# Tuning an antibody Fv against a bacterial YdhG-like protein

A lone tryptophan sits on a strand at this site on a bacterial YdhG-like domain-containing protein. The site also takes in neighbouring strands, loops, a helix and the N-terminal segment.

Target: MADAKTKPTAASVDEYLASRATAQQLVDCHAIMAICARVTGHPPVMWGPSIVGFGSYSYRYDSGHSGTSCLTGLAVRGKELVVYLMVEDPAQMELLTRLGKHRRTAACLYLKRLADVDTAVLEQLIAASVADLQRRYPGATPA

Starting Fv: VH: EVKLLESGGGLVKPGGSLKLSCTASGITFYKYTMSWVRQIPEKRLEWVASISYKGEKEYPDSVAGRFTISRDNVRNILYLQMSSLRSEDTALYYCARGLTLKYWGQGTLVTVSS VL: DIVMTQAAFSNPVTLGTSASISCRSTKSIEDFFGFYDVYWYLQKPGQSPQLLIYQNSEQASGVPNRFSSSGSGTDFTLRISRVEAEDVGVYYCAQGYNMVWTFGGGTKLEIK

Folding the sequences together gives this model.
């Protein structure tokens, strides 16, 4: 079976954040982590060397490829904070129009500062993404 | 300022044992991942052990079962207990700190020779 | 297992010019977010290794802007613009995952 490279580790989340985050980013990371913990019901765990993840789910495709991933997470990447969340339906797209300043890909949301976004909207986006994953993947950790 | 100082290296015969120490100063030692990395005389770097802040340990196959990493968070000392030593274990042994191996000591030389 | 491969020597460079040092991994080391946890270290003569770059793109604190890194997939490059005499030494690429480390063999940079 193919195995995902990014897996839970024993590394310290606090050590990671201290190594990567500015003082402002550290405050923002803790606020985002509080949201992720609240939405998922799980504490932060390091996934690989650079991802702070919350919860997990397992997947198996019809091809036989399988692996595990976190339900949501964040990372510090230079001047940006990255939040893992997926946006797939029109309601989520509408939330993005109200979020504030951001950049995104299919699975990642990029922020310079948490002050640039509406945190209530951010929480709704994270919650919608986590709920969708939990519906799609039996055996995902409960949020 | 972070300072790491290794000690305990020396000459030992094959099959013998040796315990290395690394004293850490200027930091909150107990919060950090610590590692041992060795350098053979031809300048090759080889990781040989890591210990997390919670005491979880990792080793490569080349030393698994022969080397044990441990830490004393009260005295701020990292240890490497080496046993069943072989000539290929001859190297300069560095203590390093962090998830990025940002801080390194000066190394302690271990020579395994008949 | 991941193996990191470097050529043992770079061409000697003239001070003030640019140098490039290559590193290749045996497998893609991209994480879930699309990042590469590739590290670069410099070991100057008689010294311990010094971290230059982490995550293939981020300069460690105190490292001059003239050191940069790029690459994707399995191919990574450290670039040194305006080489200075203090840049002489051996450059190692590395991959770290779950507190497990693999180093390249090192590339010696020489000044003409």
């Amino acid at each position: 079976m193919a195995d995902a490279k990014t897996k839970p580790t024993a590394a310290s989340v606090d050590e990671y954040l201290a190594s990567r985050a500015t003082a402002q980013q550290l405050v923002d990371c803790h606020a985002i982590m509080a949201i992720c913990a609240r939405v998922t019901g799980h504490p932060p765990v390091m996934w690989g060397p650079s991802i702070v993840g919350f919860g997990s789910y397992s997947y198996r495709y019809d091809s036989g490829h399988s692996g595990t991933s976190c339900l949501t997470g964040l990372a510090v990447r230079g001047k940006e904070l990255v939040v893992y969340l997926m946006v797939e339906d029109p309601a989520q797209m509408e939330l993005l129009t109200r979020l504030g300043k951001h950049r995104r890909t299919a699975a990642c949301l990029y922020l310079k500062r948490l002050a640039d976004v509406d945190t209530a909207v951010l929480e709704q986006l994270i919650a919608a993404s986590v709920a969708d994953l939990q519906r799609r993947y039996p055996g995902a950790t409960p949020a | 300022e972070v300072k790491l100082l290794e000690s305990g290296g020396g000459l030992v015969k094959p099959g013998g044992s040796l315990k290395l120490s690394c004293t850490a100063s200027g930091i909150t030692f107990y919060k950090y991942t610590m590692s041992w990395v060795r350098q053979i005389p031809e300048k090759r770097l080889e990781w040989v052990a890591s210990i997390s802040y919670k005491g979880e340990k990792e080793y490569p196959d080349s030393v698994a079962g022969r080397f044990t990493i441990s830490r004393d968070n009260v005295r701020n000392i990292l240890y490497l207990q080496m046993s069943s030593l072989r000539s290929e274990d001859t190297a300069l042994y560095y203590c390093a700190r962090g998830l990025t191996l940002k801080y390194w000591g000066q190394g302690t030389l271990v020579t395994v020779s008949s | 297992d991941i193996v990191m491969t470097q050529a043992a020597f770079s061409n000697p460079v003239t001070l003030g010019t640019s140098a490039s040092i290559s590193c290749r991994s045996t497998k893609s080391i991209e994480d879930f977010f699309g990042f590469y946890d590739v590290y670069w270290y410099l070991q100057k003569p008689g010294q311990s290794p010094q971290l230059l770059i982490y995550q293939n793109s981020e300069q460690a604190s105190g490292v001059p802007n003239r050191f940069s890194s790029s690459g994707s997939g399995t191919d990574f490059t450290l670039r040194i613009s305006r080489v200075e005499a203090e840049d002489v030494g051996v450059y190692y690429c590395a991959q770290g995952y779950n507190m497990v480390w693999t180093f390249g063999g090192g590339t010696k940079l020489e000044i003409k």

All structures and outcomes here were computed, not measured, and real binding may differ. Binder residues are marked HC (heavy chain) or LC (light chain) and numbered sequentially along each chain; unmarked residues are the target's. The template means the best design so far.

## Mutant 1

F to L at position 32 and D to N at position 37, both in LC CDR1, weakened predicted binding. LC L32 added contact with W47 and a backbone hydrogen bond to T6, but LC N37 lost the aspartate's hydrogen bond to S50. The cost of replacing aspartate may have outweighed any gain.

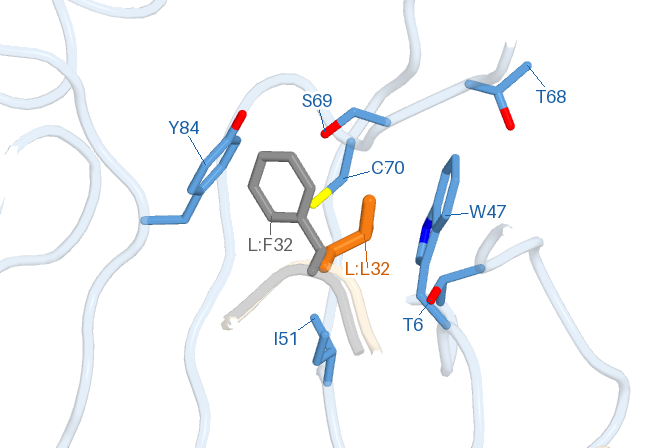
LC F to L at position 32 near T6, W47 and I51, with the old side chain gray, the new orange and the target blue. These views use one predicted model apiece and draw its polar contacts as dashes; the text counts only contacts that most of the models share.

## Mutant 2

LC D to K at position 31 with LC F to I at position 33 came out far behind in the prediction. LC D31 had formed a salt bridge with R77, and LC F33 had covered I51, L74, A75, Y84 and C108. The mutant could not be placed reliably, so charge repulsion and poorer packing were only guesses.

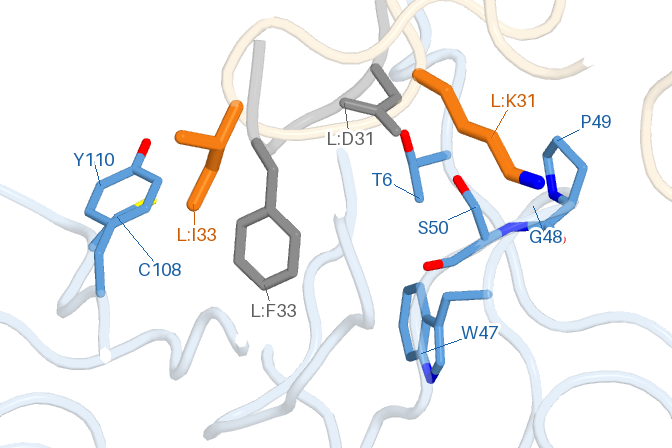
LC D to K at position 31 and F to I at position 33, overlaid on the template's pose near W47, S50 and C108.

## Mutant 3

Predicted affinity increased with HC Y to H at position 53 and LC F to L at position 32, making this the template. In CDR2, HC H53 kept S12 but gave up A11. LC L32 again gained W47 and the T6 bond while retaining I51 and S69. Leucine plausibly suited this hydrophobic spot, which cast suspicion on LC N37 in mutant 1.

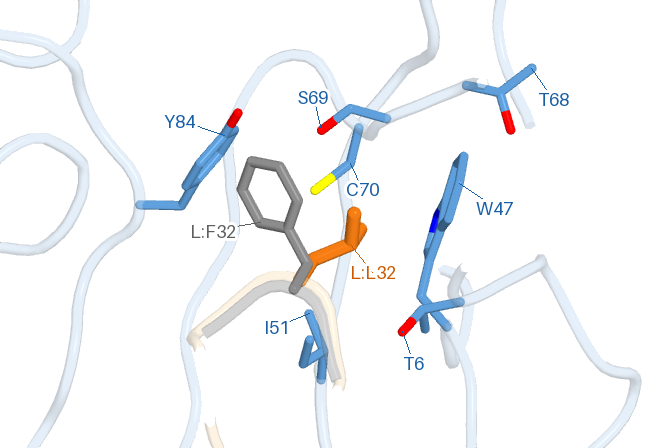
LC F to L at position 32 among T6, W47, I51 and S69.

## Mutant 4

HC T to F at position 100 and LC E to D at position 58 were predicted to stabilize the complex, and both were kept. In CDR3, where threonine had grazed R20, HC F100 lay against Y16, S19, R20 and P49. In CDR2, LC D58 gained an R20 salt bridge, R77 contact and a hydrogen bond to the G78 backbone. Either mutation could have offset the lost bond between LC D37 and S50.

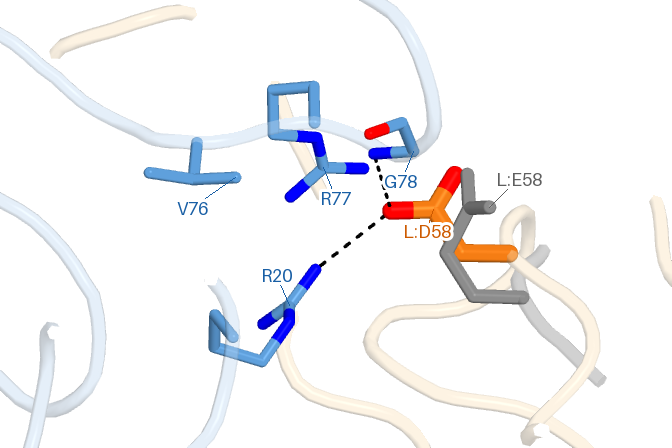
LC E to D at position 58 beside R20, R77 and G78.

## Mutant 5

With HC F to W at position 100 and LC F to M at position 33, predicted affinity decreased. HC W100 lost P49, LC M33 lost G73, and LC D58 left R77. The bulkier indole may have fitted less well beside the helix.

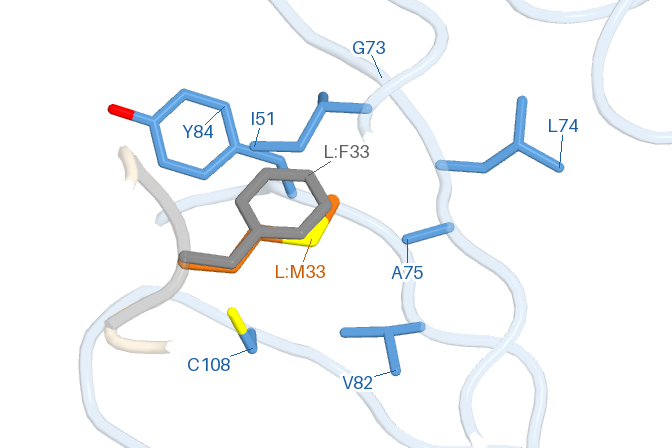
LC F to M at position 33 against I51, G73 and Y84.

## Mutant 6

LC Y to I at position 54 and Y to V at position 97 left predicted binding about the same, so the template stood. The framework residue LC I54 still met R20. In CDR3, LC V97 lost tyrosine's hydrogen bonds to the K5 and K7 backbone and most of its packing; new contacts elsewhere perhaps compensated.

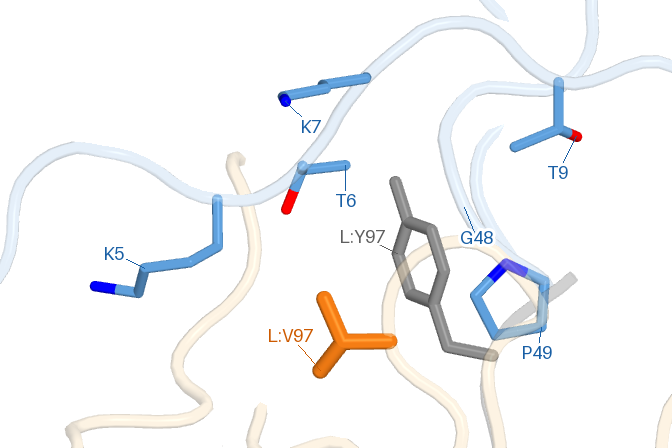
LC Y to V at position 97 near K5, K7 and P49.

## Mutant 7

Combining LC F to M at position 33 with LC Y to V at position 97 came out level in the prediction, and neither was kept. Methionine covered most of phenylalanine's patch, while LC M99 picked up T9 and P49. Both mutations seemed tolerable, pointing toward the tryptophan as mutant 5's problem.

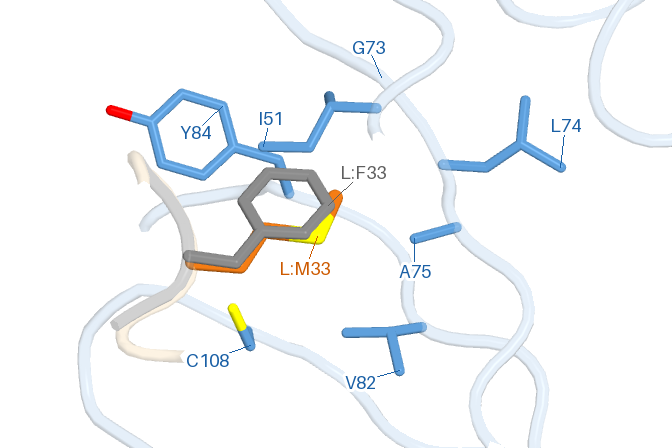
LC F to M at position 33 facing L74, A75 and V82.

## Mutant 8

Predicted binding was much weaker after HC K to N at position 31 and LC L to N at position 32. The HC position remained peripheral. LC N32, however, lost W47, I51, S69 and the backbone bond to T6, suggesting that a polar amide could not stand in for leucine's hydrocarbon.

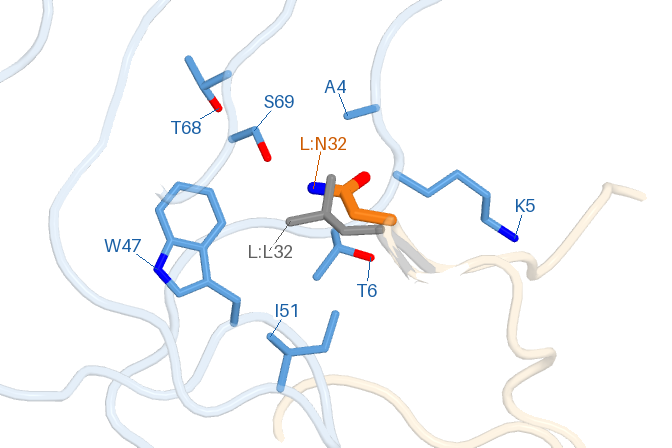
LC L to N at position 32 near T6, W47 and I51.

## Mutant 9

LC L to Y at position 32 and D to T at position 58 were predicted to destabilize the complex severely. LC Y32 missed W47 and I51, perhaps being too bulky, and LC T58 lacked the charge to pair with R20. Either loss could have dominated.

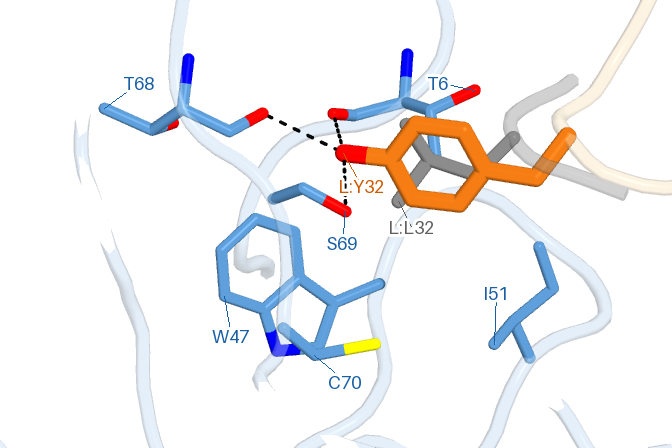
LC L to Y at position 32 beside T6, W47 and S69.

## Mutant 10

HC L to I at position 99 plus LC L to E at position 32 came out behind in the prediction. HC I99 preserved the contacts with E15 and Y16. LC E32 touched K5 and hydrogen bonded to T6 but left W47, I51 and S69, probably because a carboxylate is costly to bury.

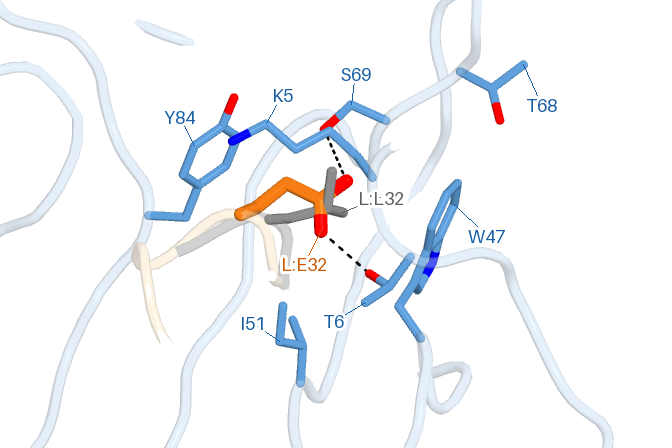
LC L to E at position 32 near K5, T6 and W47.

## Mutant 11

HC F to M at position 100 and LC Y to F at position 97 decreased predicted affinity. HC M100 lost Y16 and P49, LC F97 lost tyrosine's hydrogen bonds, and the LC D58 salt bridge broke. Since LC V97 had been tolerated, removing the HC ring seemed the likelier cause.

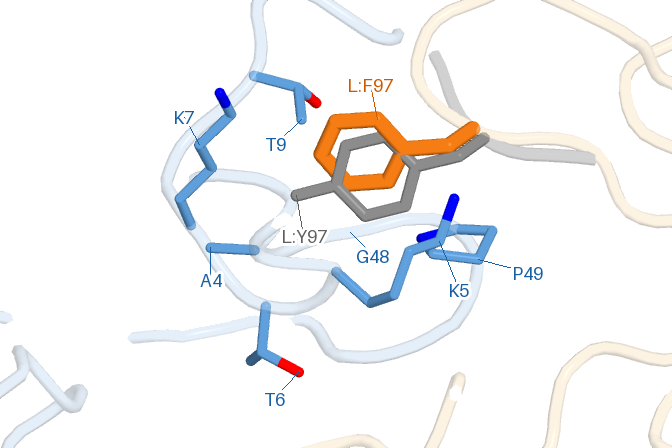
LC Y to F at position 97 alongside K5, K7 and G48.

## Mutant 12

Predicted affinity fell sharply with LC L to T at position 32 and D to E at position 58. LC E58 reproduced aspartate's contacts. LC T32 bonded to T6 yet reached none of W47, I51 and S69, so hydrogen bonding apparently could not replace that packing.

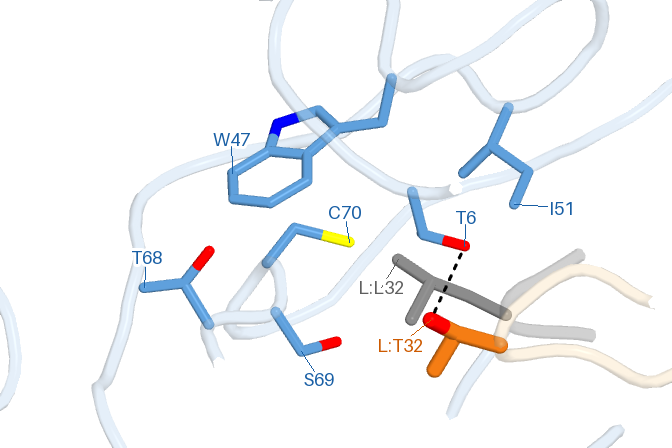
LC L to T at position 32 near T6, I51 and S69.

## Mutant 13

HC L to I at position 99 and LC F to V at position 33 gave weaker predicted binding. Isoleucine again kept the helix contacts, whereas LC V33 lost G73, L74 and A75. Valine was probably too short to span the patch.

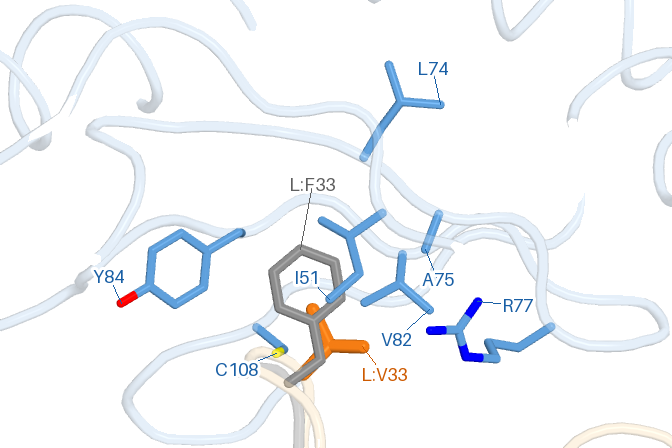
LC F to V at position 33 facing L74, A75 and Y84.

## Mutant 14

LC F to M at position 33 with LC G to N at position 96 came out ahead in the prediction and became the template. LC M33 held the patch except for G73, and LC N96 packed against P49, which glycine had only brushed. Nearby, LC Y97 and LC N98 gained hydrogen bonds to the T6 and K5 backbone, respectively, although LC CDR2 lost bonds to S50 and G78. Methionine had brought no gain in earlier pairings, so asparagine plausibly helped by settling LC CDR3.

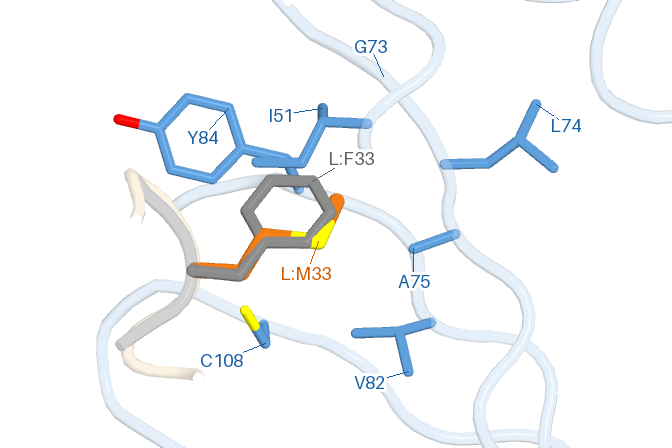
LC F to M at position 33 among I51, V82, Y84 and C108.

## Mutant 15

LC Y to F at position 54 and D to N at position 58 were predicted to destabilize the complex. LC F54 still rested against R20, but neutral LC N58 lost the salt bridge. Because asparagine is close to aspartate in size, charge was the likely difference.

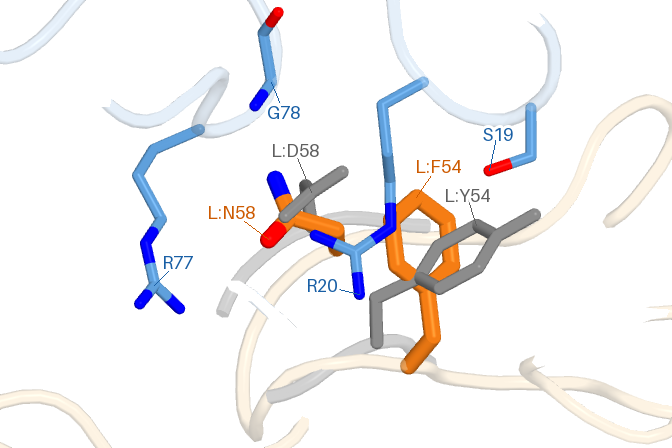
LC Y to F at position 54 and D to N at position 58 around R20 and G78.

## Mutant 16

Predicted binding became far weaker with LC Y to R at position 39 and N to M at position 96. Both new side chains merely skimmed P49, HC F100 lost that proline, and LC Y97 lost its bond to the T6 backbone. Long side chains, one charged, may have disrupted the packing around P49.

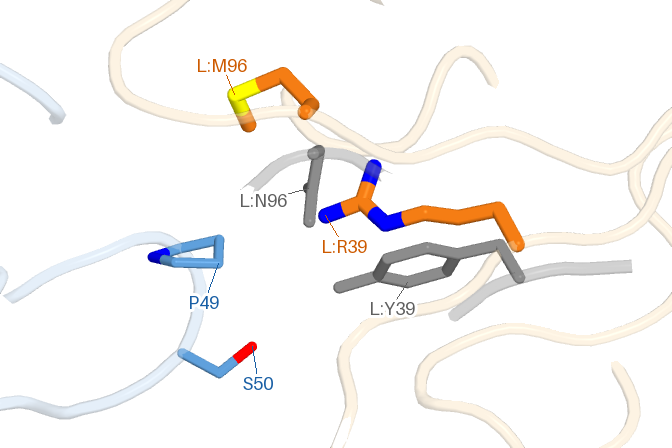
LC Y to R at position 39 and N to M at position 96 beside P49 and S50.

## Mutant 17

LC D to E at position 58 and N to Y at position 98 finished behind the template in the prediction. LC E58 kept the salt bridge and added contacts. LC Y98 still touched K5 and K7 but no longer hydrogen bonded to their backbone, the more probable cost.

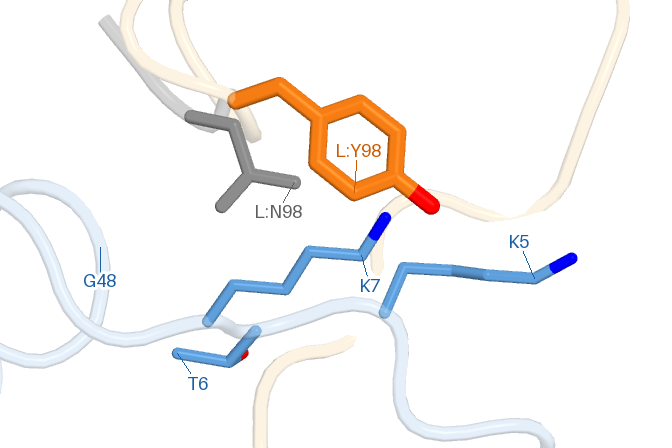
LC N to Y at position 98 next to K5 and K7.

## What this target wants from a binder

Mutant 14 was the best design, with far stronger predicted binding than the start. It carried HC H53 and F100, plus LC L32, M33, D58 and N96.

Final Fv: VH: EVKLLESGGGLVKPGGSLKLSCTASGITFYKYTMSWVRQIPEKRLEWVASISHKGEKEYPDSVAGRFTISRDNVRNILYLQMSSLRSEDTALYYCARGLFLKYWGQGTLVTVSS VL: DIVMTQAAFSNPVTLGTSASISCRSTKSIEDLMGFYDVYWYLQKPGQSPQLLIYQNSDQASGVPNRFSSSGSGTDFTLRISRVEAEDVGVYYCAQNYNMVWTFGGGTKLEIK

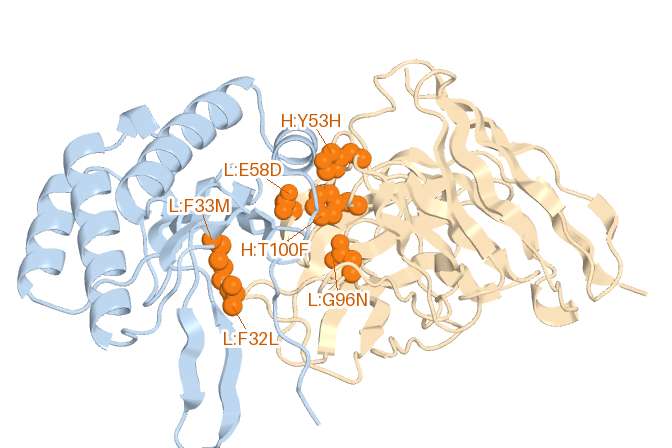
The final complex, with the target pale blue, the binder pale orange and mutated side chains as orange spheres.

Mutations came in pairs, so individual preferences remain inferences. The predictions most consistently favored leucine at LC 32 against W47 and I51, with phenylalanine or methionine at LC 33 spanning the adjacent hydrophobic strands. Along the helix, they favored phenylalanine at HC 100 and an acidic residue at LC 58 for R20, while HC Y32, T33 and L99 held E15. Asparagine was preferred at LC 96 against P49 and at LC 98 for the target's N-terminal backbone, whereas LC Y97 seemed replaceable despite its contacts.

The predictions argued against polar, charged or bulky aromatic residues at LC 32, short branched ones at LC 33, neutral ones at LC 58, and tryptophan or methionine at HC 100. Mutants adding positive charge at LC 31 or LC 39 also came out far behind.